# Mutating a nanobody against a cupin domain-containing protein

The target was a cupin domain-containing protein from Verrucomicrobiota, possibly one domain of a longer chain: MNTLLSPTEPGHLSLLAPVATTTHGIVSRAVITTPALRLTLFHFAVGQELSEHTSKARAIVQILTGGCRFTVNGTAHELRAGDLLAMPPRAPHSVFATEAFSMLLTQITEPAATETAAPAATAAPSAR

The starting binder was a nanobody (VHH): QVQLVESGGGVVQPGRSLRLSCAASGFTDGILNMGWYRQAPGKQRELVARIAVRSGRTNYADSVKGRFTISRDNSKNTMYLQMNSLKPEDTAVYYCAAFSVDEDGPFYFYWGQGTQVTVSS

Predicted starting complex, target first:
Amino acid sequence: MNTLLSPTEPGHLSLLAPVATTTHGIVSRAVITTPALRLTLFHFAVGQELSEHTSKARAIVQILTGGCRFTVNGTAHELRAGDLLAMPPRAPHSVFATEAFSMLLTQITEPAATETAAPAATAAPSAR
Amino acid sequence: QVQLVESGGGVVQPGRSLRLSCAASGFTDGILNMGWYRQAPGKQRELVARIAVRSGRTNYADSVKGRFTISRDNSKNTMYLQMNSLKPEDTAVYYCAAFSVDEDGPFYFYWGQGTQVTVSS
Repeated sequence: MNTLLSPTEPGHLSLLAPVATTTHGIVSRAVITTPALRLTLFHFAVGQELSEHTSKARAIVQILTGGCRFTVNGTAHELRAGDLLAMPPRAPHSVFATEAFSMLLTQITEPAATETAAPAATAAPSAR
Repeated sequence: QVQLVESGGGVVQPGRSLRLSCAASGFTDGILNMGWYRQAPGKQRELVARIAVRSGRTNYADSVKGRFTISRDNSKNTMYLQMNSLKPEDTAVYYCAAFSVDEDGPFYFYWGQGTQVTVSS
């Protein structure tokens, strides 16, 4: 198994439980993965960074411990435990650990909008 | 297909130098960081050095600061570890690693097969 929680069974965990990490790195653990949803738990040692990138998914970041500089669309946000950052799809972003920190990343794959003819005369196409 | 191929390991005497190379190929995802890890017999794998691909910012384990230098040649998609003043304690299998993100969301950690470095008289 590669996730901390089952996508098909009830479960729970503490996101604030201590994680034994090596002293210098980034650790990521998949919490739940489904076709529409990914939750990933990150731990960063101080000074670590993720280079600027984009994602098709809508993303929400919640800082659990410590703090970081999170840059979205060129604007830096100084975040600390308890802060939440929302990112629309495809926004360029990067992360720098200003101190050791942890975060929960939630990624949502939104279905493409289904273009509906004025009458829904035939329901042959599957709606989502 | 993503591949990370290390080279440059060997047996050397204490105080000598080695240069490790890691050729990266087949990435369709965005590479975020690359780095070198090592694992000595009976020990956990540990980070030796890491470089952020966009900023070039580097990080080193305390045990290698001042002796090892990580660098990257973007034109060749190759990462290097220059290891000077080698000590017997540096004996380990050295792994190239890359951390990437797929545009659909998942993050991946890729590992090479490893190259042995042995420092002994």

The site lay across several target strands and their adjoining loops. At its center, the target's Phe42, Leu50, His53 and Leu105 formed a largely hydrophobic surface, covered by the binder's Leu32 from CDR1 and Phe99, Val101 and Phe107 from CDR3. CDR2 met a polar stretch comprising target Gln48, Glu49, Ser51 and Glu52, while the acidic tip of CDR3 reached target Lys56. Residues are numbered sequentially along each chain, not by an antibody scheme.

All structures and binding changes described here were computed, and none was measured. Each round began from the parent sequence, meaning the best design up to that point.

## Round 1: Ser55His

The CDR2 mutation Ser55His gave a poorer predicted binder and was dropped. The serine had hydrogen-bonded to target Glu49, and with histidine the nanobody could not be placed reliably. A bulky ring may not fit where a small hydroxyl reached the carboxylate.

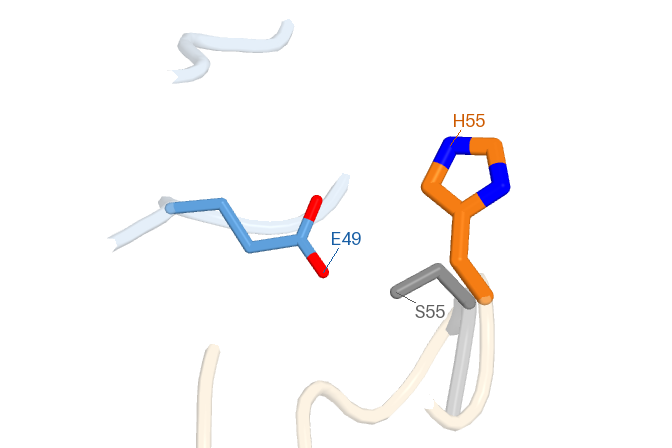
Ser55His is shown beside target Glu49, with the old side chain in gray, the new one in orange and the target in blue. Dashes in these pictures mark polar contacts in a single prediction; a bond that most other predictions lack is treated as absent in the text.

## Round 2: Arg50Ile and Phe107Thr

With Arg50Ile in CDR2 and Phe107Thr in CDR3, predicted binding was weaker. Arg50 had rested against target Ile26 and hydrogen-bonded to Gln48, while Phe107 had covered target Phe42 and Leu105. Isoleucine cannot make that hydrogen bond, and threonine offers much less nonpolar surface than a phenyl ring. No dependable complex emerged, and either loss could have been responsible.

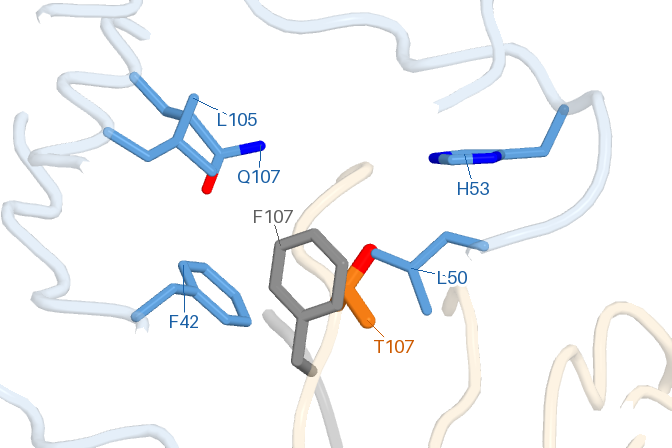
Phe107Thr is shown with target Phe42, Leu50, His53, Leu105 and Gln107.

## Round 3: Arg54Gln and Phe107Leu

Pairing Arg54Gln in CDR2 with Phe107Leu had a strongly negative predicted effect. Arg54 had lain against target Ser51, bonded to it through the backbone, and formed a salt bridge with target Glu52. Glutamine removed the charge, while leucine kept position 107 hydrophobic but gave up its flat aromatic face. The variant had no convincing binding mode, and the two effects could not be separated.

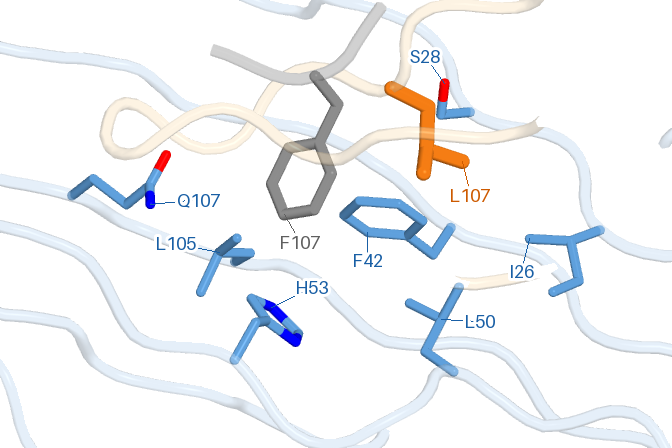
Phe107Leu is shown among target residues including Phe42, Leu50, His53 and Leu105.

## Round 4: Arg57Ile

Arg57Ile, alone in CDR2, weakened predicted binding, so the starting design remained the parent sequence. The arginine had made a salt bridge with target Glu49 and leaned on target Phe96. The mutant's placement was uncertain, but a short, branched, neutral side chain presumably supplied neither the charge nor the reach.

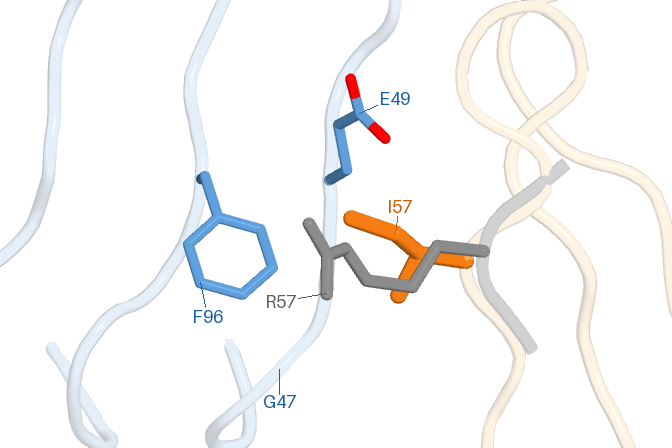
Arg57Ile is shown with target Gly47, Glu49 and Phe96.

## Round 5: Pro106Ala and Phe107Tyr

The modelled interface improved with the adjacent CDR3 mutations Pro106Ala and Phe107Tyr, and both entered the parent sequence. Alanine preserved the proline's contact with target Arg38. Tyrosine still covered target Phe42 and Leu105, and now also packed against and hydrogen-bonded to target His53. Elsewhere, binder Leu32 gained contact with target Ser51.

Tyrosine seems well suited to a hydrophobic patch with a histidine at its edge, since it keeps the ring and adds a polar tip. Removing proline also frees the backbone, however, so the gain cannot be assigned to tyrosine alone.

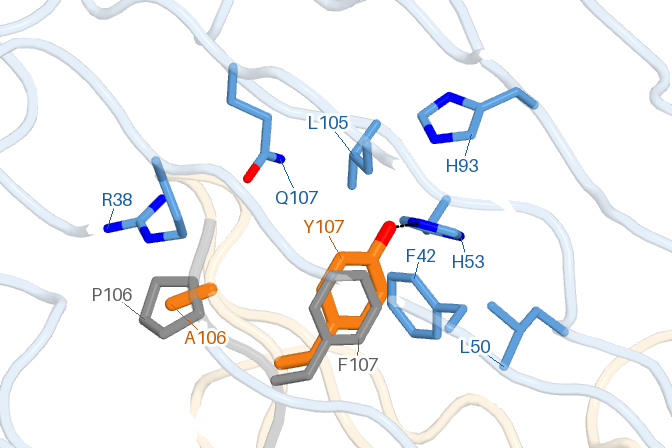
Pro106Ala and Phe107Tyr are shown with target residues including Arg38, Phe42, His53 and Leu105.

## Round 6: Leu32Tyr and Arg50Lys

Leu32Tyr in CDR1 together with Arg50Lys produced a far poorer predicted binder, and neither was kept. Tyrosine retained the leucine's backbone hydrogen bond to target Ser51 and its contact with His53, but no longer packed against target Leu50 or Ser51. Lysine exchanged the arginine's hydrogen bond to target Gln48 for packing and a salt bridge with Glu49.

The nanobody also shifted. Its Asn33, Tyr107 and Phe109 gained contacts with target Ser51, Leu50 and Ile26, respectively, but its Arg54 lost the bonds to target Ser51 and Glu52, and its Ser55 let go of Glu49. The new contacts apparently did not repay the disturbance to CDR2.

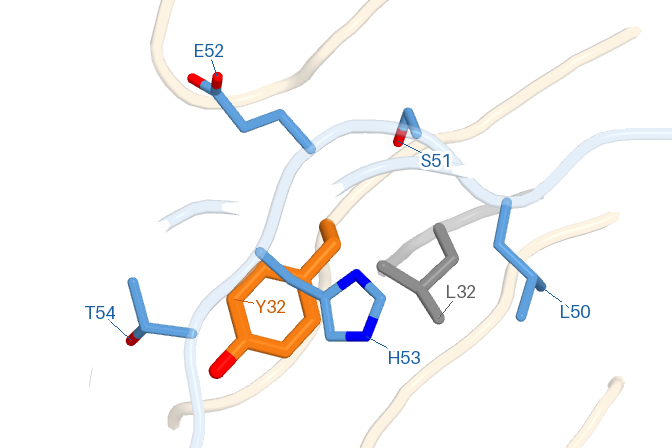
Leu32Tyr is shown against the target segment from Leu50 to Thr54.

## Round 7: Asn33Ser and Tyr108Lys

Predicted binding was essentially unchanged by Asn33Ser in CDR1 and Tyr108Lys in CDR3, and the parent sequence stood. Serine lost the asparagine's hydrogen bond to the backbone of target Glu49, while binder Arg57 gained packing against that glutamate. Position 108 made no persistent target contact as either residue. The Asn33 bond therefore looked dispensable, or at least easy to compensate for.

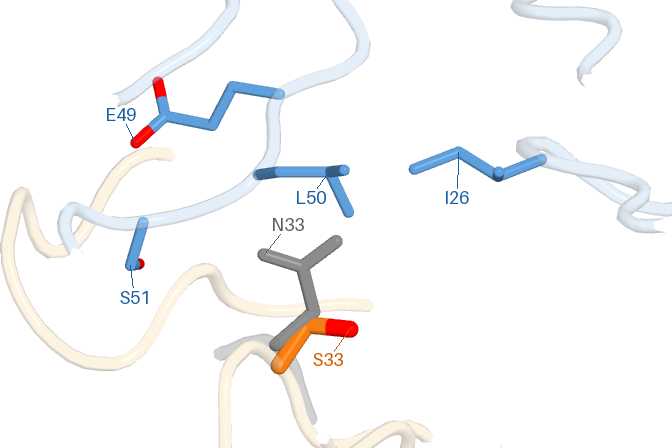
Asn33Ser is shown with target Ile26, Glu49, Leu50 and Ser51.

## Round 8: Ala52Ile and Arg54Lys

The CDR2 mutations Ala52Ile and Arg54Lys strengthened predicted binding and were carried forward. Isoleucine sat against target Glu49, as alanine had. Lysine stayed against target Ser51, but a hydrogen bond to the backbone of target Glu52 replaced the arginine's salt bridge and its backbone bond to Ser51.

Binder Asp104 gained a backbone hydrogen bond to target Ser55, whereas binder Leu32 lost its contacts with target Ser51 and binder Asn33 its bond to Glu49. A larger side chain at 52 may have filled space better, but this mixed exchange of contacts does not clearly explain the improvement.

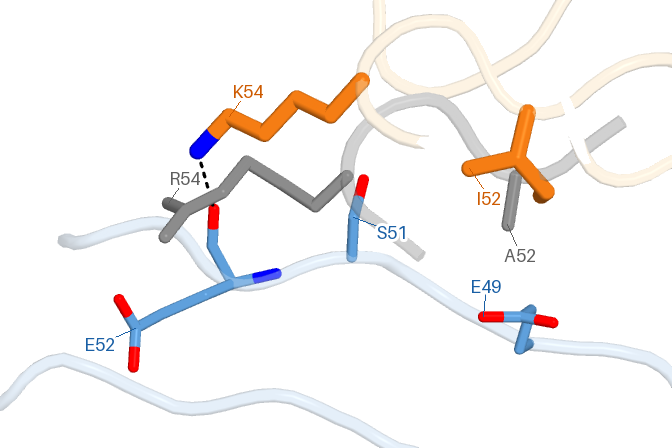
Ala52Ile and Arg54Lys are shown with target Glu49, Ser51 and Glu52.

## Round 9: Arg50His and Glu103Asn

The modelled interface deteriorated sharply with Arg50His in CDR2 and Glu103Asn in CDR3. In the parent sequence, Arg50 now hydrogen-bonded to target Gln48 and the Gly47 backbone and formed a salt bridge with Glu49. The shorter histidine reached only Gln48. Asparagine at 103 kept the backbone-to-backbone bond with target Lys56 but lost the glutamate's packing and salt bridge.

Binder Asn59 also lost its bond to target Gln48, and binder Ala106 its contact with Arg38. Giving up complementary charges in two loops at once was a plausible cause.

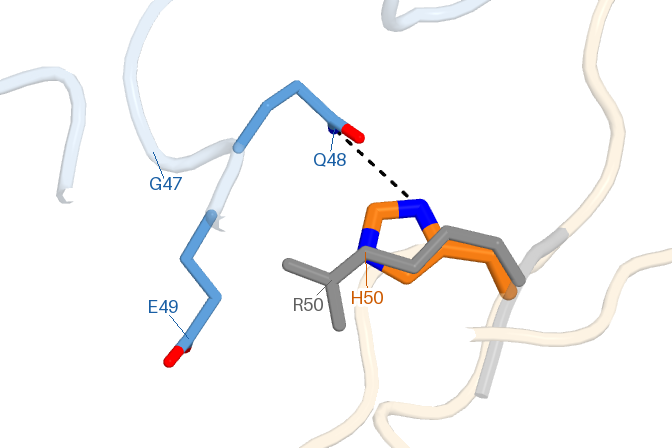
Arg50His is shown with target Gly47, Gln48 and Glu49.

## Round 10: Asn59Phe

The predicted effect of Asn59Phe in CDR2 was negative. Asparagine had hydrogen-bonded to target Gln48, which the phenyl ring only grazed, and binder Arg50 lost its bond to the backbone of target Gly47. This spot seemed to favor a polar partner over added hydrophobic bulk, and Asn59 stayed.

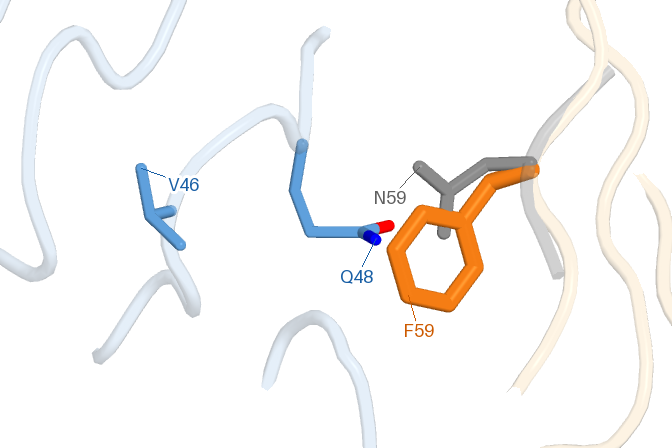
Asn59Phe is shown with target Val46 and Gln48.

## Round 11: Val101Ile

Val101Ile in CDR3 made the nanobody a poorer predicted binder. Both side chains packed against target His53, but with isoleucine, binder Glu103 no longer lay against target Lys56, and binder Asp104 lost its backbone bond to target Ser55. The extra carbon may have nudged the loop tip out of position. Valine was retained.

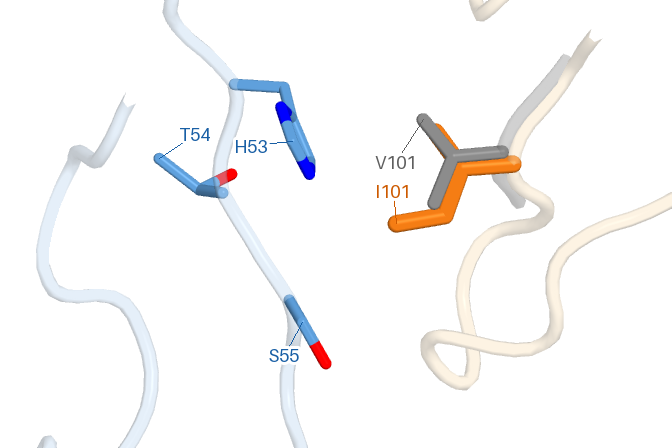
Val101Ile is shown with target His53, Thr54 and Ser55.

## Round 12: Val101Phe and Gly105Pro

Predicted binding was much weaker with Val101Phe and Gly105Pro, both in CDR3, and no trustworthy arrangement of the complex was found. Val101 had contacted target His53, while the Gly105 backbone had hydrogen-bonded to target Ser55 and Gln107. Phenylalanine added bulk where even isoleucine had been unfavorable, and proline restricts the backbone and removes its amide hydrogen. Either could have distorted the loop.

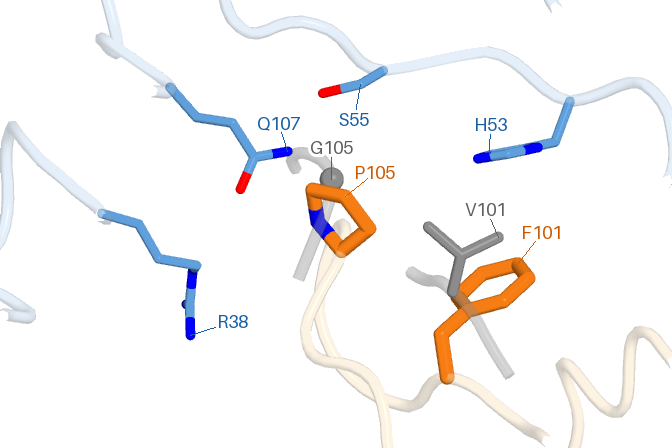
Val101Phe and Gly105Pro are shown with target Arg38, His53, Ser55 and Gln107.

## Round 13: Leu32Ile and Arg57His

Combining Leu32Ile with Arg57His made the modelled interface deteriorate markedly. Isoleucine kept the leucine's contact with target His53 but touched Ser51 instead of Leu50. Histidine lost the arginine's salt bridge to target Glu49 and found no lasting replacement.

The nanobody moved, separating its framework Leu47 from target His24 and breaking the bonds from its Arg50 and Lys54 to the target backbone at Gly47 and Glu52. The result fitted the need for Arg57 suggested by round 4, although the branching of Ile32 may have contributed.

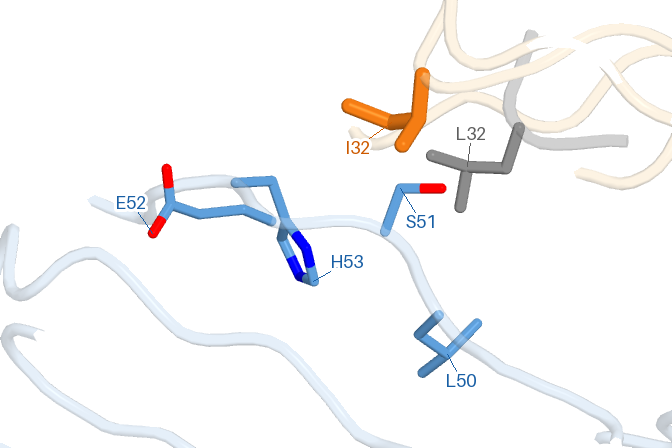
Leu32Ile is shown with target Leu50, Ser51, Glu52 and His53.

## Round 14: Ile52Pro

The predicted effect of Ile52Pro in CDR2 was roughly neutral, so isoleucine remained. Proline likewise rested against target Glu49. Binder Leu32 recovered its packing and backbone bond with target Ser51, and binder Asn33 its bond to the Glu49 backbone, while binder Asp104 lost its bond to target Ser55. These alternative sets of contacts appeared to be worth about the same.

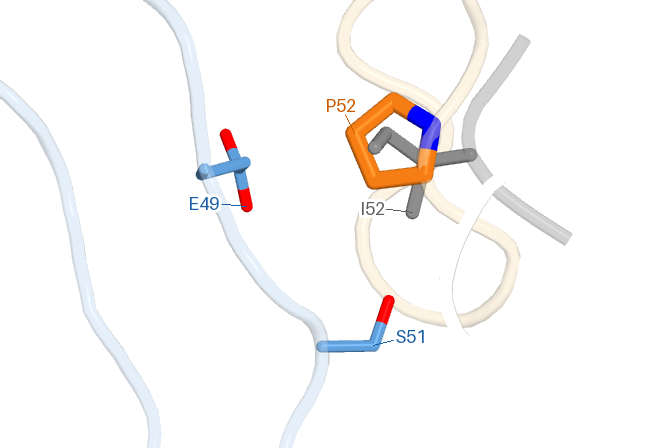
Ile52Pro is shown with target Glu49 and Ser51.

## Round 15: Ala106Tyr and Tyr107His

Ala106Tyr and Tyr107His in CDR3 yielded a much poorer predicted binder, with no well-defined position on the target. Ala106 had touched target Arg38, and Tyr107 had engaged target Phe42, His53 and Leu105. A large ring at 106 may have crowded Arg38, while the smaller, more polar histidine at 107 may have covered the hydrophobic patch less well. Both were discarded.

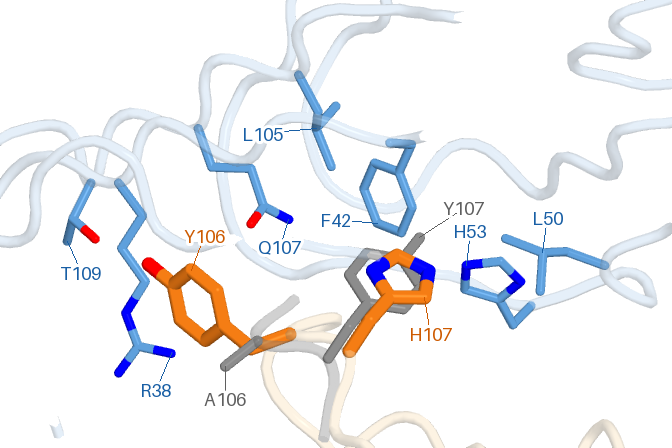
Ala106Tyr and Tyr107His are shown with target residues including Arg38, Phe42, His53 and Leu105.

## Round 16: Phe109Tyr

Phe109Tyr in CDR3 gave a better predicted binder and joined the parent sequence. Phenylalanine had only brushed target Ile26 and Ser28, whereas tyrosine packed against Ile26 and hydrogen-bonded to its backbone. Binder Phe99 also gained contact with Ile26, although binder Asp104 lost its backbone bond to target Ser55. The added hydroxyl was the only chemical change, and it probably anchored a ring that had been loosely engaged.

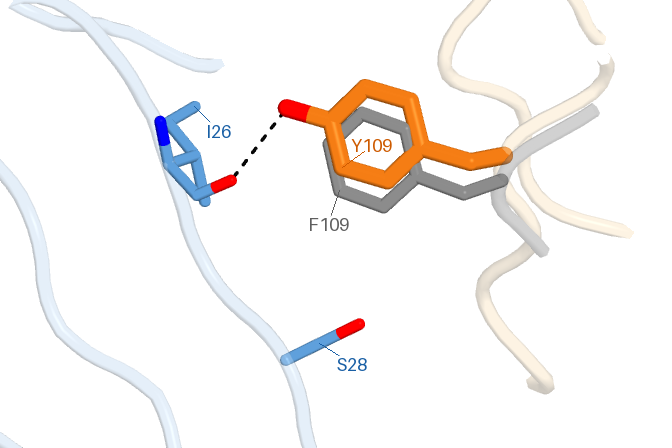
Phe109Tyr is shown with target Ile26 and Ser28.

## The final design

The best design carried Ala52Ile, Arg54Lys, Pro106Ala, Phe107Tyr and Phe109Tyr. Its predicted binding was far stronger than that of the starting nanobody, and its interface was modelled with confidence.

Its sequence was: QVQLVESGGGVVQPGRSLRLSCAASGFTDGILNMGWYRQAPGKQRELVARIIVKSGRTNYADSVKGRFTISRDNSKNTMYLQMNSLKPEDTAVYYCAAFSVDEDGAYYYYWGQGTQVTVSS

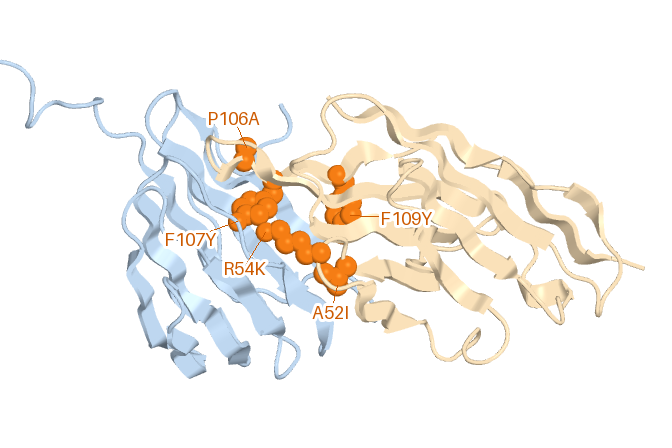
The final complex is shown with the target in pale blue, the binder in pale orange and the side chains that differ from the start as orange spheres.

## What this target wants from a binder

The predictions favored hydrophobic and aromatic cover over the center of the site. Binder Phe99 lay across target Ile26, Ser28, Phe42 and Leu50, binder Leu32 met Leu50 and His53, and binder Val101 also met His53. Tyrosines at binder positions 107 and 109 combined ring packing with hydrogen bonds to target His53 and the Ile26 backbone, respectively, though only the benefit at 109 was isolated.

Around that center, they favored complementary polar groups. In CDR2, this meant Arg57 opposite target Glu49, Arg50 and Asn59 bonding to target Gln48, and serine over histidine at 55. Lysine served at binder position 54, and either isoleucine or proline at 52. In CDR3, the favored arrangement had an acidic Glu103 against target Lys56, the Gly105 backbone bonding to target Gln107, and a small residue at 106 beside target Arg38. Binder positions 33 and 108 tolerated the pair of changes tried.

The clearest things to avoid, because single mutations weakened predicted binding, were extra bulk at binder positions 55 and 101 and hydrophobic replacements for Arg57 or Asn59. The predictions also disfavored every design that replaced Leu32, Arg50, Glu103 or Gly105, put glutamine at 54 or tyrosine at 106, or put threonine, leucine or histidine at 107, although these mutations came in pairs and their individual costs remained unknown.